# Fitting an Antibody Fv to an Addiction Module Component

The target was an addiction module component from Niabella, possibly a single domain of the protein. The site was largely helical, mixing charged, polar and nonpolar side chains.

Target sequence: MENNRNNERIVSLQLSNDEAIVLLEWLINFNQEEHSGLFEDQSEKRALWNLEALLEKNVTEILNPDYLEILAKARERLRDDA

Starting antibody Fv: VH: EVQLVQSGAEVKKPGASVKVSCKASGYTYTSGWNYWVRQAPGQGLEWIGEIYFKSGLTNFNEKFKSRATLTVDTSTSTAYLELSSLRSEDTAVYYCARGPAYVYWGQGTLVTVSS VL: DIQMTQSPSSLSASVGDRVTITCKASQNIGDYLAWFQQKPGKAPKGLIYSASNLFSGVPSRFSGSGSGTDFTLTISSLQPEDFATYYCQQSYSNVSTFGQGTKVEIK

A model of the two together, with the target as the first chain:
Amino acid sequence: MENNRNNERIVSLQLSNDEAIVLLEWLINFNQEEHSGLFEDQSEKRALWNLEALLEKNVTEILNPDYLEILAKARERLRDDA
Amino acid sequence: EVQLVQSGAEVKKPGASVKVSCKASGYTYTSGWNYWVRQAPGQGLEWIGEIYFKSGLTNFNEKFKSRATLTVDTSTSTAYLELSSLRSEDTAVYYCARGPAYVYWGQGTLVTVSS
Amino acid sequence: DIQMTQSPSSLSASVGDRVTITCKASQNIGDYLAWFQQKPGKAPKGLIYSASNLFSGVPSRFSGSGSGTDFTLTISSLQPEDFATYYCQQSYSNVSTFGQGTKVEIK
Repeated sequence: MENNRNNERIVSLQLSNDEAIVLLEWLINFNQEEHSGLFEDQSEKRALWNLEALLEKNVTEILNPDYLEILAKARERLRDDA
Repeated sequence: EVQLVQSGAEVKKPGASVKVSCKASGYTYTSGWNYWVRQAPGQGLEWIGEIYFKSGLTNFNEKFKSRATLTVDTSTSTAYLELSSLRSEDTAVYYCARGPAYVYWGQGTLVTVSS
Repeated sequence: DIQMTQSPSSLSASVGDRVTITCKASQNIGDYLAWFQQKPGKAPKGLIYSASNLFSGVPSRFSGSGSGTDFTLTISSLQPEDFATYYCQQSYSNVSTFGQGTKVEIK
């Protein structure tokens, strides 16, 4: 699904809407900070940046005035029962 | 509040290049997609391409792929469109847009290509 | 590329009229459709995202419906400030495309 990848093998994944919302929120915050020692190679950061880009295209709930409530409910639905 | 401010109008001759800038102000988000769309006089909107600020990942309308270059400067929150080998049919207002569902638009930059 | 076809290309209407504009995609695009309004000399302005959600600050007389290939923008009671050109846009594909536009004129 990336640029200039017509000659490359593509891996497609499916996420639920809740998974996409929660993961995007986490990635936005995670990718804004430095995480010394967390990564073994810079390609891991690149992969996370590109995942964020793809999720941002698909998660329009951030435009909703009730986004924080939507996020809280998505987290609740995904969370393991304590 | 987020505003996108584009560079001023340009007059170019055929064969030249133009570089249009799009600076976000009031923007607190350092990642996101920046989009480029143009509109020739009396015509509809034509999508040119997009670039993701953090990674530099791009997608292009095939029509422009060989002549368009998209770049970003994350330190200034500025995106750039460079279009080379200009022709008279490239005369248009060039818009930038940002964010989910193209929520933010720049004011447009008129590029005129004439002999 | 995904083709977006709007109907009609133009229409004339009076203040207070109900106006309906349609947009047809050449393939299933789910709900990845937006509607924009553009007045002469101005940048486009978002009206509807994800087929049916209003952008913040957009009057409730605007509504969107549809999914898959057939989409509709409705203005329930046309106002003087609504005379403009309207565009649909798909963002399903990495190569986004706009409809050709629908000009809404007074009369």

All complexes were predicted, and effects on binding were inferred from their computed interfaces rather than measured. H: and L: mark heavy- and light-chain residues, numbered sequentially along each chain; unprefixed residues belong to the target. Each design was compared with the parent sequence, the best found up to that point.

## Design 1

Isoleucine stood in place of H:Leu57, which grazed Asn50, and methionine in place of CDR-H3's H:Pro100, which rested on Ile62 and Leu63. The ranking held level. Isoleucine packed against Asn50 and methionine also reached Glu56, but lost hydrogen bonds to Asn50 and Lys57 may have offset this.

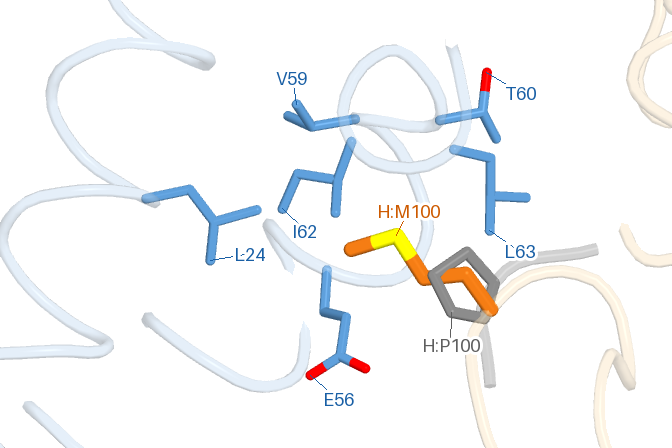
Methionine replacing H:Pro100 near Glu56, Ile62 and Leu63, with the old side chain gray, the new one orange and target residues blue. In every panel, a dashed line is a polar contact in that particular model; the description keeps to bonds found in a majority of the models.

## Design 2

Aspartate replaced H:Asn59, at the fringe of Lys57, and alanine replaced L:Ser50, which hydrogen-bonded to Thr60. The pair was computed to be neutral. A salt bridge to Lys57 formed and the Thr60 bond vanished, possibly an even trade.

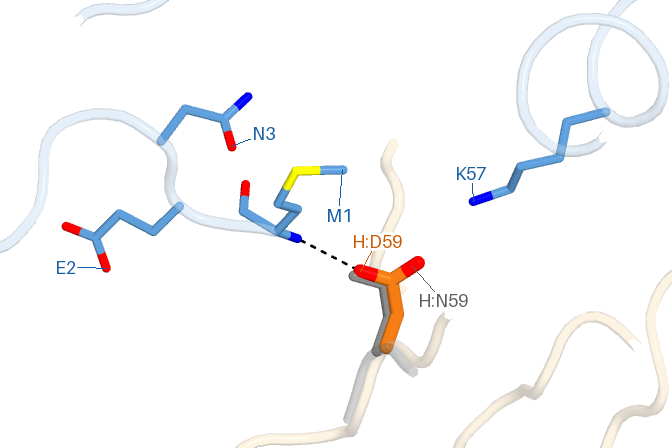
Aspartate replacing H:Asn59 near Lys57.

## Design 3

Leucine replaced H:Gly56, serine H:Thr58 and phenylalanine L:Tyr92; only the threonine had brushed the target, at Asn3. The design ranked alongside the starting sequence. Leucine just reached Arg46 and the others made no steady contact, suggesting peripheral positions.

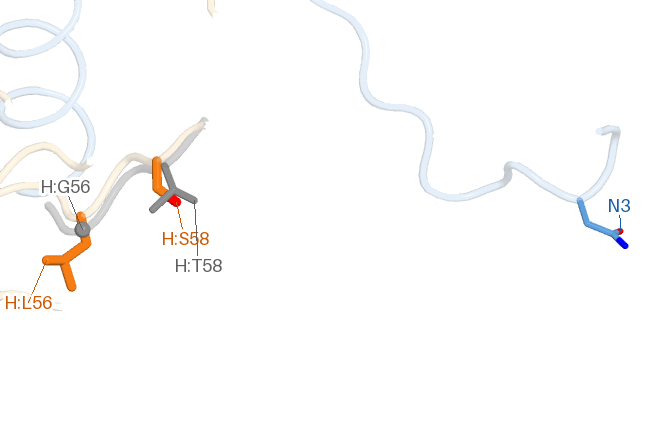
Leucine replacing H:Gly56 and serine replacing H:Thr58, with Asn3.

## Design 4

Isoleucine took the place of CDR-H2's H:Lys54, which contacted Asn31 and Trp49 and formed a salt bridge with Glu52. Leucine replaced H:Thr58, near Asn3. The ranking hardly moved. Leucine made no steady contact, while isoleucine kept the packing on Asn31 and Trp49, so lysine's charge appeared dispensable.

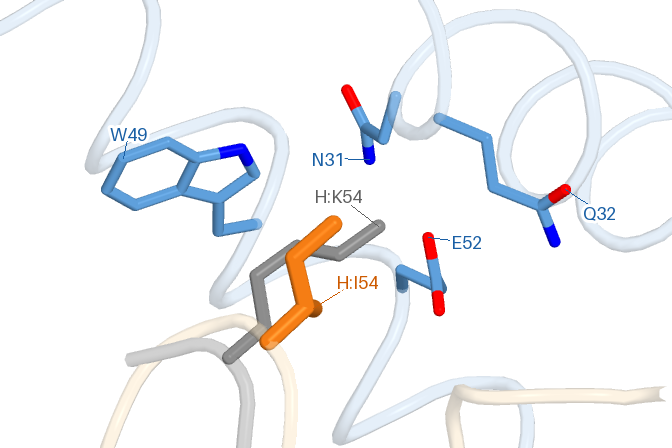
Isoleucine replacing H:Lys54 among Asn31, Trp49 and Glu52.

## Design 5

Tryptophan replaced H:Glu50, the salt-bridge partner of Lys57; glutamate replaced H:Lys54, the partner of Glu52; and arginine replaced L:Tyr32, which bonded to Asn58. The combination was computed to be strongly unfavorable, and no reliable binding orientation emerged. Removing both salt bridges while setting an acid beside Glu52 was a plausible cause.

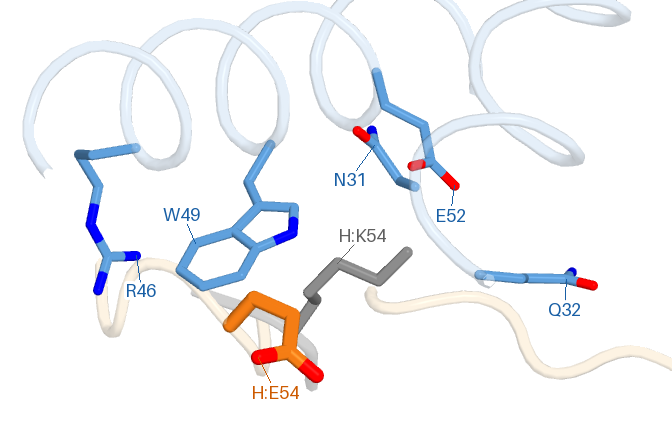
Glutamate replacing H:Lys54 near Trp49 and Glu52.

## Design 6

Lysine stood in place of H:Trp33, which lay across Ala53 and Lys57 and bonded to the Ala53 backbone. Arginine replaced L:Asn94, which bonded to Lys57. This design ranked far worse, and the model could not place it with confidence. It had probably suffered from losing a broad ring and bringing two positive charges toward Lys57.

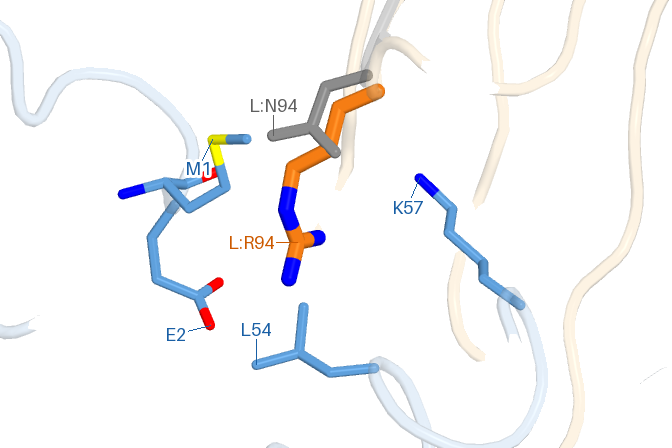
Arginine replacing L:Asn94 near Leu54 and Lys57, overlaid on the earlier design's pose.

## Design 7

Aspartates replaced two CDR-L3 residues: L:Asn94, bonded to Lys57, and L:Ser96, which lacked steady contacts. The computed effect was negligible. L:Asp96 formed a salt bridge with Lys57, while L:Asp94 only grazed it. With H:Glu50 already present, Lys57 perhaps had little use for another acid.

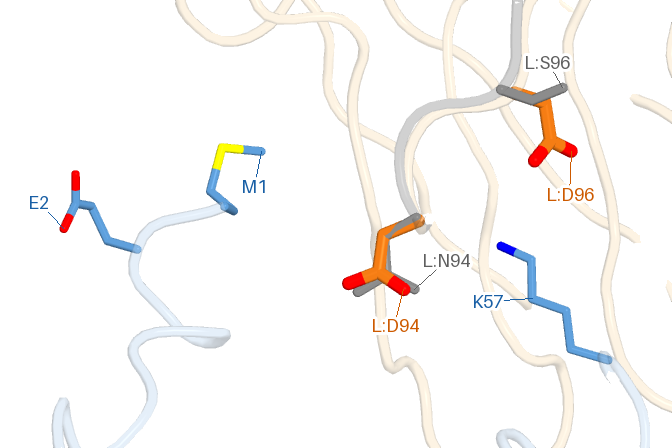
Aspartates replacing L:Asn94 and L:Ser96 around Lys57.

## Design 8

Isoleucine replaced the framework residue L:Tyr49, which covered Thr60 and Leu63, and tryptophan replaced L:Asn94, beside Lys57. The design ranked worse. Tryptophan packed against Leu54 and Lys57 without the former hydrogen bond, and the shorter isoleucine missed Leu63. Either loss could have mattered.

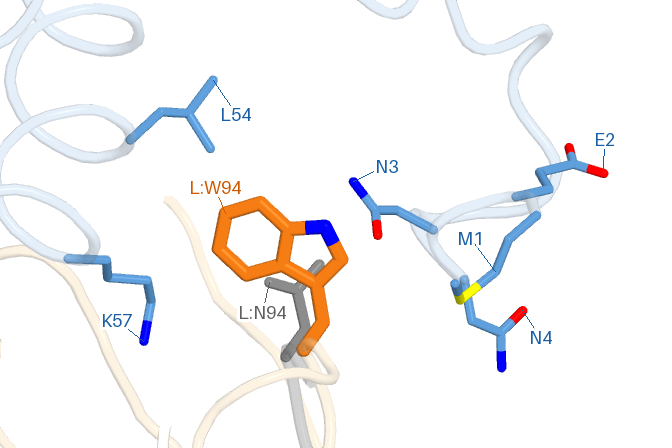
Tryptophan replacing L:Asn94 near Leu54 and Lys57.

## Design 9

Glycine stood in place of H:Thr30, which had no steady contact, and threonine in place of H:Pro100, on Ile62 and Leu63. The pair was computed to be favorable and became the parent sequence. Threonine added packing on Thr60, while H:Tyr29 gained packing and hydrogen bonds with Glu25. Glycine's flexibility may have let CDR-H1 settle closer, though neither replacement was tested alone.

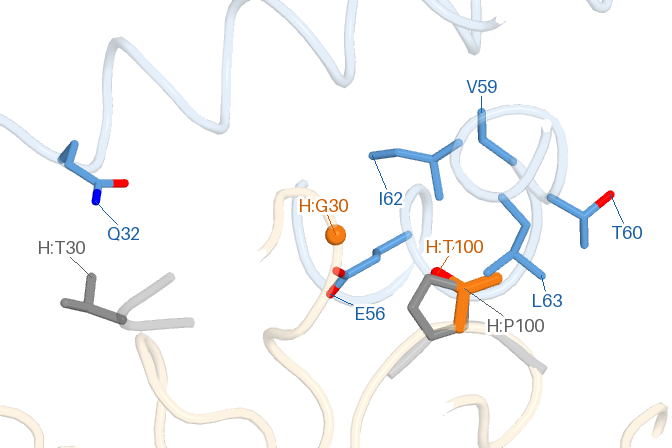
Glycine replacing H:Thr30 and threonine replacing H:Pro100, with Thr60, Ile62 and Leu63.

## Design 10

Glutamate replaced H:Gly32, whose backbone bonded to Glu56; arginine replaced H:Ser55, which contacted Arg46, Trp49 and Asn50; and isoleucine replaced H:Thr100, on Thr60, Ile62 and Leu63. This ranked below the parent sequence. Arginine lost Asn50, and isoleucine exchanged Ile62 for Glu56. Like charges, now beside both Glu56 and Arg46, may have added repulsion.

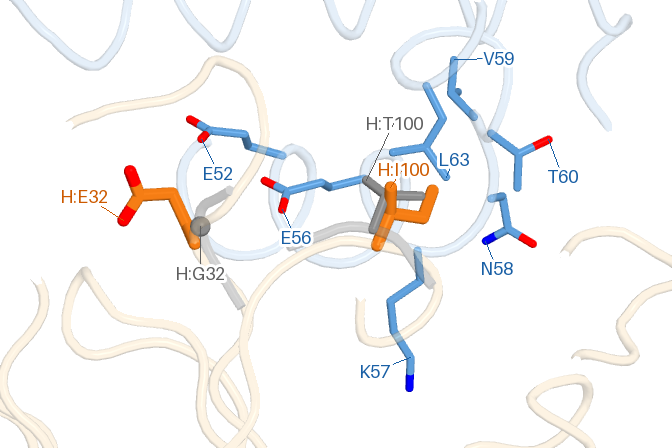
Glutamate replacing H:Gly32 and isoleucine replacing H:Thr100, near Glu56, Thr60 and Leu63.

## Design 11

Threonine replaced H:Gly32, beside Glu56, and alanine replaced L:Ser50, bonded to Thr60. The ranking was essentially unchanged. Threonine added a hydrogen bond to Glu56 as the Thr60 bond disappeared, so position H:32 seemed to tolerate a small, uncharged side chain.

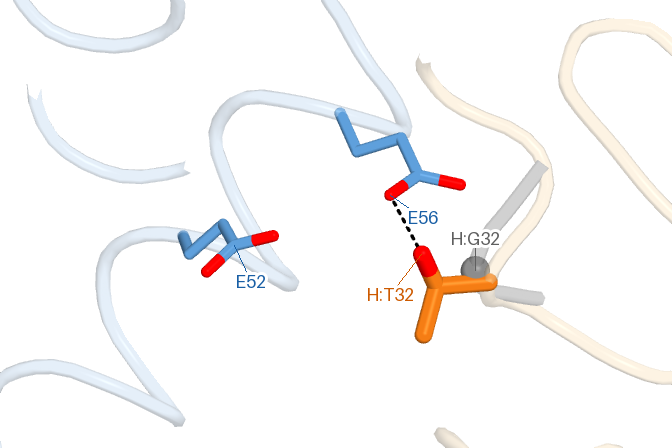
Threonine replacing H:Gly32 near Glu52 and Glu56.

## Design 12

Arginine took the place of H:Tyr29, which bonded to Glu25 and Asn29 and also touched Ile28, Ile62 and Tyr67. Serine replaced H:Thr58, which lacked steady contact. The design ranked better and became the parent sequence. Arginine formed a salt bridge with Glu25, kept the Asn29 bond and laid its long chain against Ile28 and Ile62. Since serine stayed clear of the target, this charge pairing was the likelier explanation.

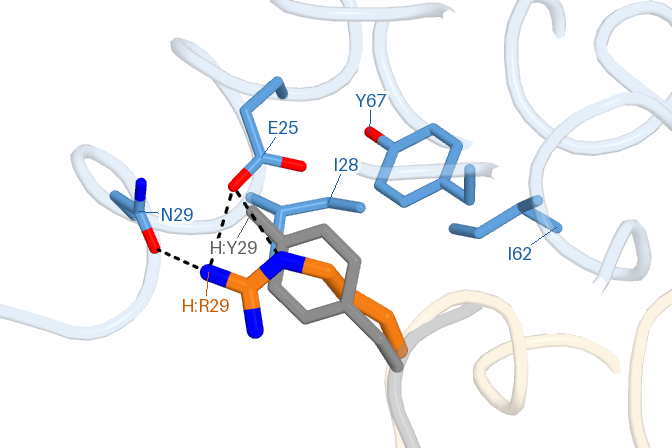
Arginine replacing H:Tyr29 among Glu25, Ile28, Asn29 and Ile62.

## Design 13

Alanine replaced H:Gly30, which skirted Ile28, Glu56 and Ile62; arginine replaced L:Tyr32, on Asn58; and leucine replaced L:Tyr49, on Thr60 and Leu63. Together they were computed to be unfavorable. Alanine packed against Glu56 and Ile62, and arginine held Asn58 while bonding to the Lys57 backbone. Leucine missed Leu63, however, and both H:Arg29 and H:Thr100 left Ile62, so lost nonpolar packing may have outweighed the gains.

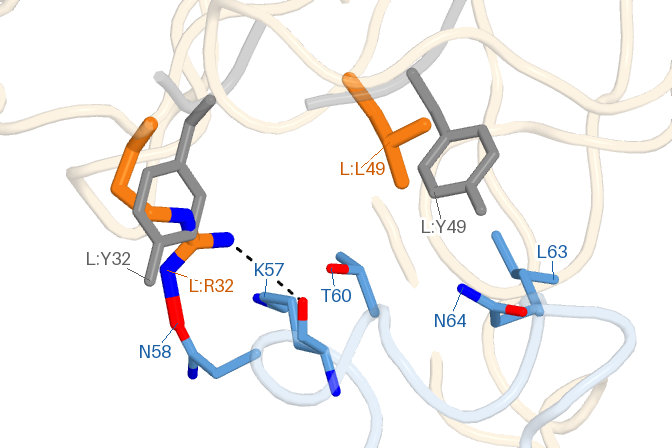
Arginine replacing L:Tyr32 and leucine replacing L:Tyr49, near Asn58, Thr60 and Leu63.

## Design 14

Leucine replaced H:Tyr27, which brushed Ile28 and Gln32, and lysine replaced H:Tyr52, which bonded to Glu52 and Glu56 and rested on Ala53. The result ranked worse. Leucine made no steady contact. Lysine bridged both glutamates, but H:Lys54 lost its own bridge to Glu52, suggesting that the new charge competed with its neighbor and substituted poorly for a ring.

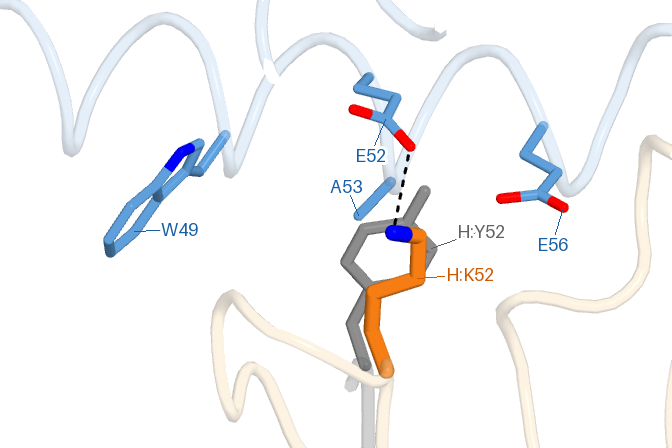
Lysine replacing H:Tyr52 near Glu52, Ala53 and Glu56.

## Design 15

Glutamine stood in place of L:Tyr49, over Thr60 and Leu63, and leucine in place of L:Phe55, at the edge of Leu63. The computed effect was strongly unfavorable. Neither new residue held a steady contact; H:Val103 also left Leu63, and H:Thr100 left Ile62. The two rings had probably supported packing across this nonpolar patch.

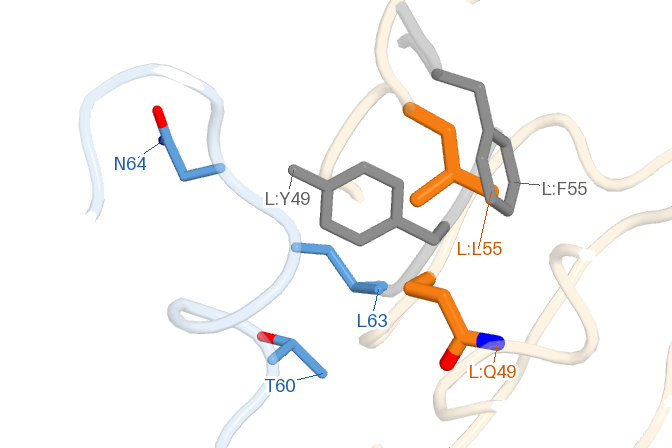
Glutamine replacing L:Tyr49 and leucine replacing L:Phe55, near Thr60 and Leu63.

## Design 16

Histidine replaced H:Tyr52, which contacted Glu52, Ala53 and Glu56; leucine replaced H:Gly56, near Arg46; and aspartate replaced L:Asn94, now only grazing Lys57. The design ranked better and was retained. Histidine packed on Ala53 and Glu56 and kept the Glu56 hydrogen bond, while the other two remained marginal. A compact polar ring may have suited this spot, but the contacts did not clearly explain the gain.

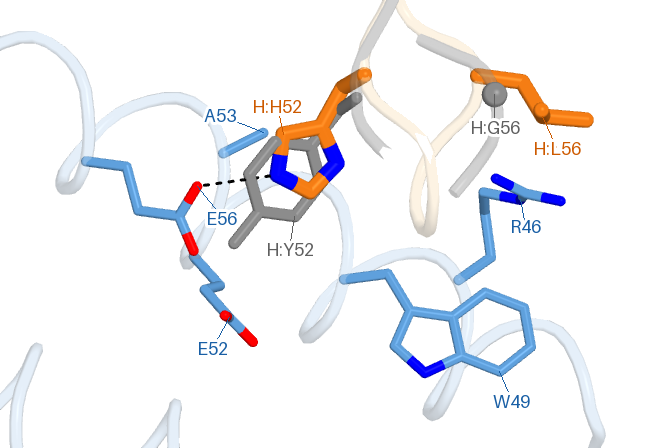
Histidine replacing H:Tyr52 and leucine replacing H:Gly56, near Arg46, Ala53 and Glu56.

## What the target wanted

Design 16 was the overall best, ranking far above the start with a confidently predicted interface. It carried H:Arg29, H:Gly30, H:His52, H:Leu56, H:Ser58, H:Thr100 and L:Asp94.

Final sequence: VH: EVQLVQSGAEVKKPGASVKVSCKASGYTRGSGWNYWVRQAPGQGLEWIGEIHFKSLLSNFNEKFKSRATLTVDTSTSTAYLELSSLRSEDTAVYYCARGTAYVYWGQGTLVTVSS VL: DIQMTQSPSSLSASVGDRVTITCKASQNIGDYLAWFQQKPGKAPKGLIYSASNLFSGVPSRFSGSGSGTDFTLTISSLQPEDFATYYCQQSYSDVSTFGQGTKVEIK

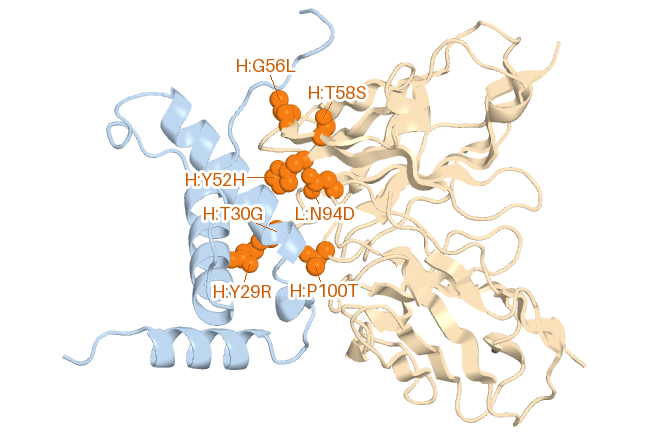
The final complex, with the target pale blue, the binder pale orange and side chains differing from the start as orange spheres.

The predictions favored a long, positive side chain at H:29 for Glu25 and Ile28, with glycine beside it. Centrally, they favored H:Trp33 over Ala53 and Lys57, an acid at H:50 for Lys57, and a hydrogen-bonding ring at H:52 for Glu56. H:Lys54 and H:Ser55 covered Trp49, and L:Tyr32 held Asn58. The Thr60, Ile62 and Leu63 patch suited a small threonine at H:100, supported by H:Val103 and L:Tyr49; every design that removed this tyrosine ranked worse.

Although replacements were always tested in combination, the predictions argued against placing like charges near Glu52, Glu56 or Lys57, and against trading aromatic packing for extra polar contacts.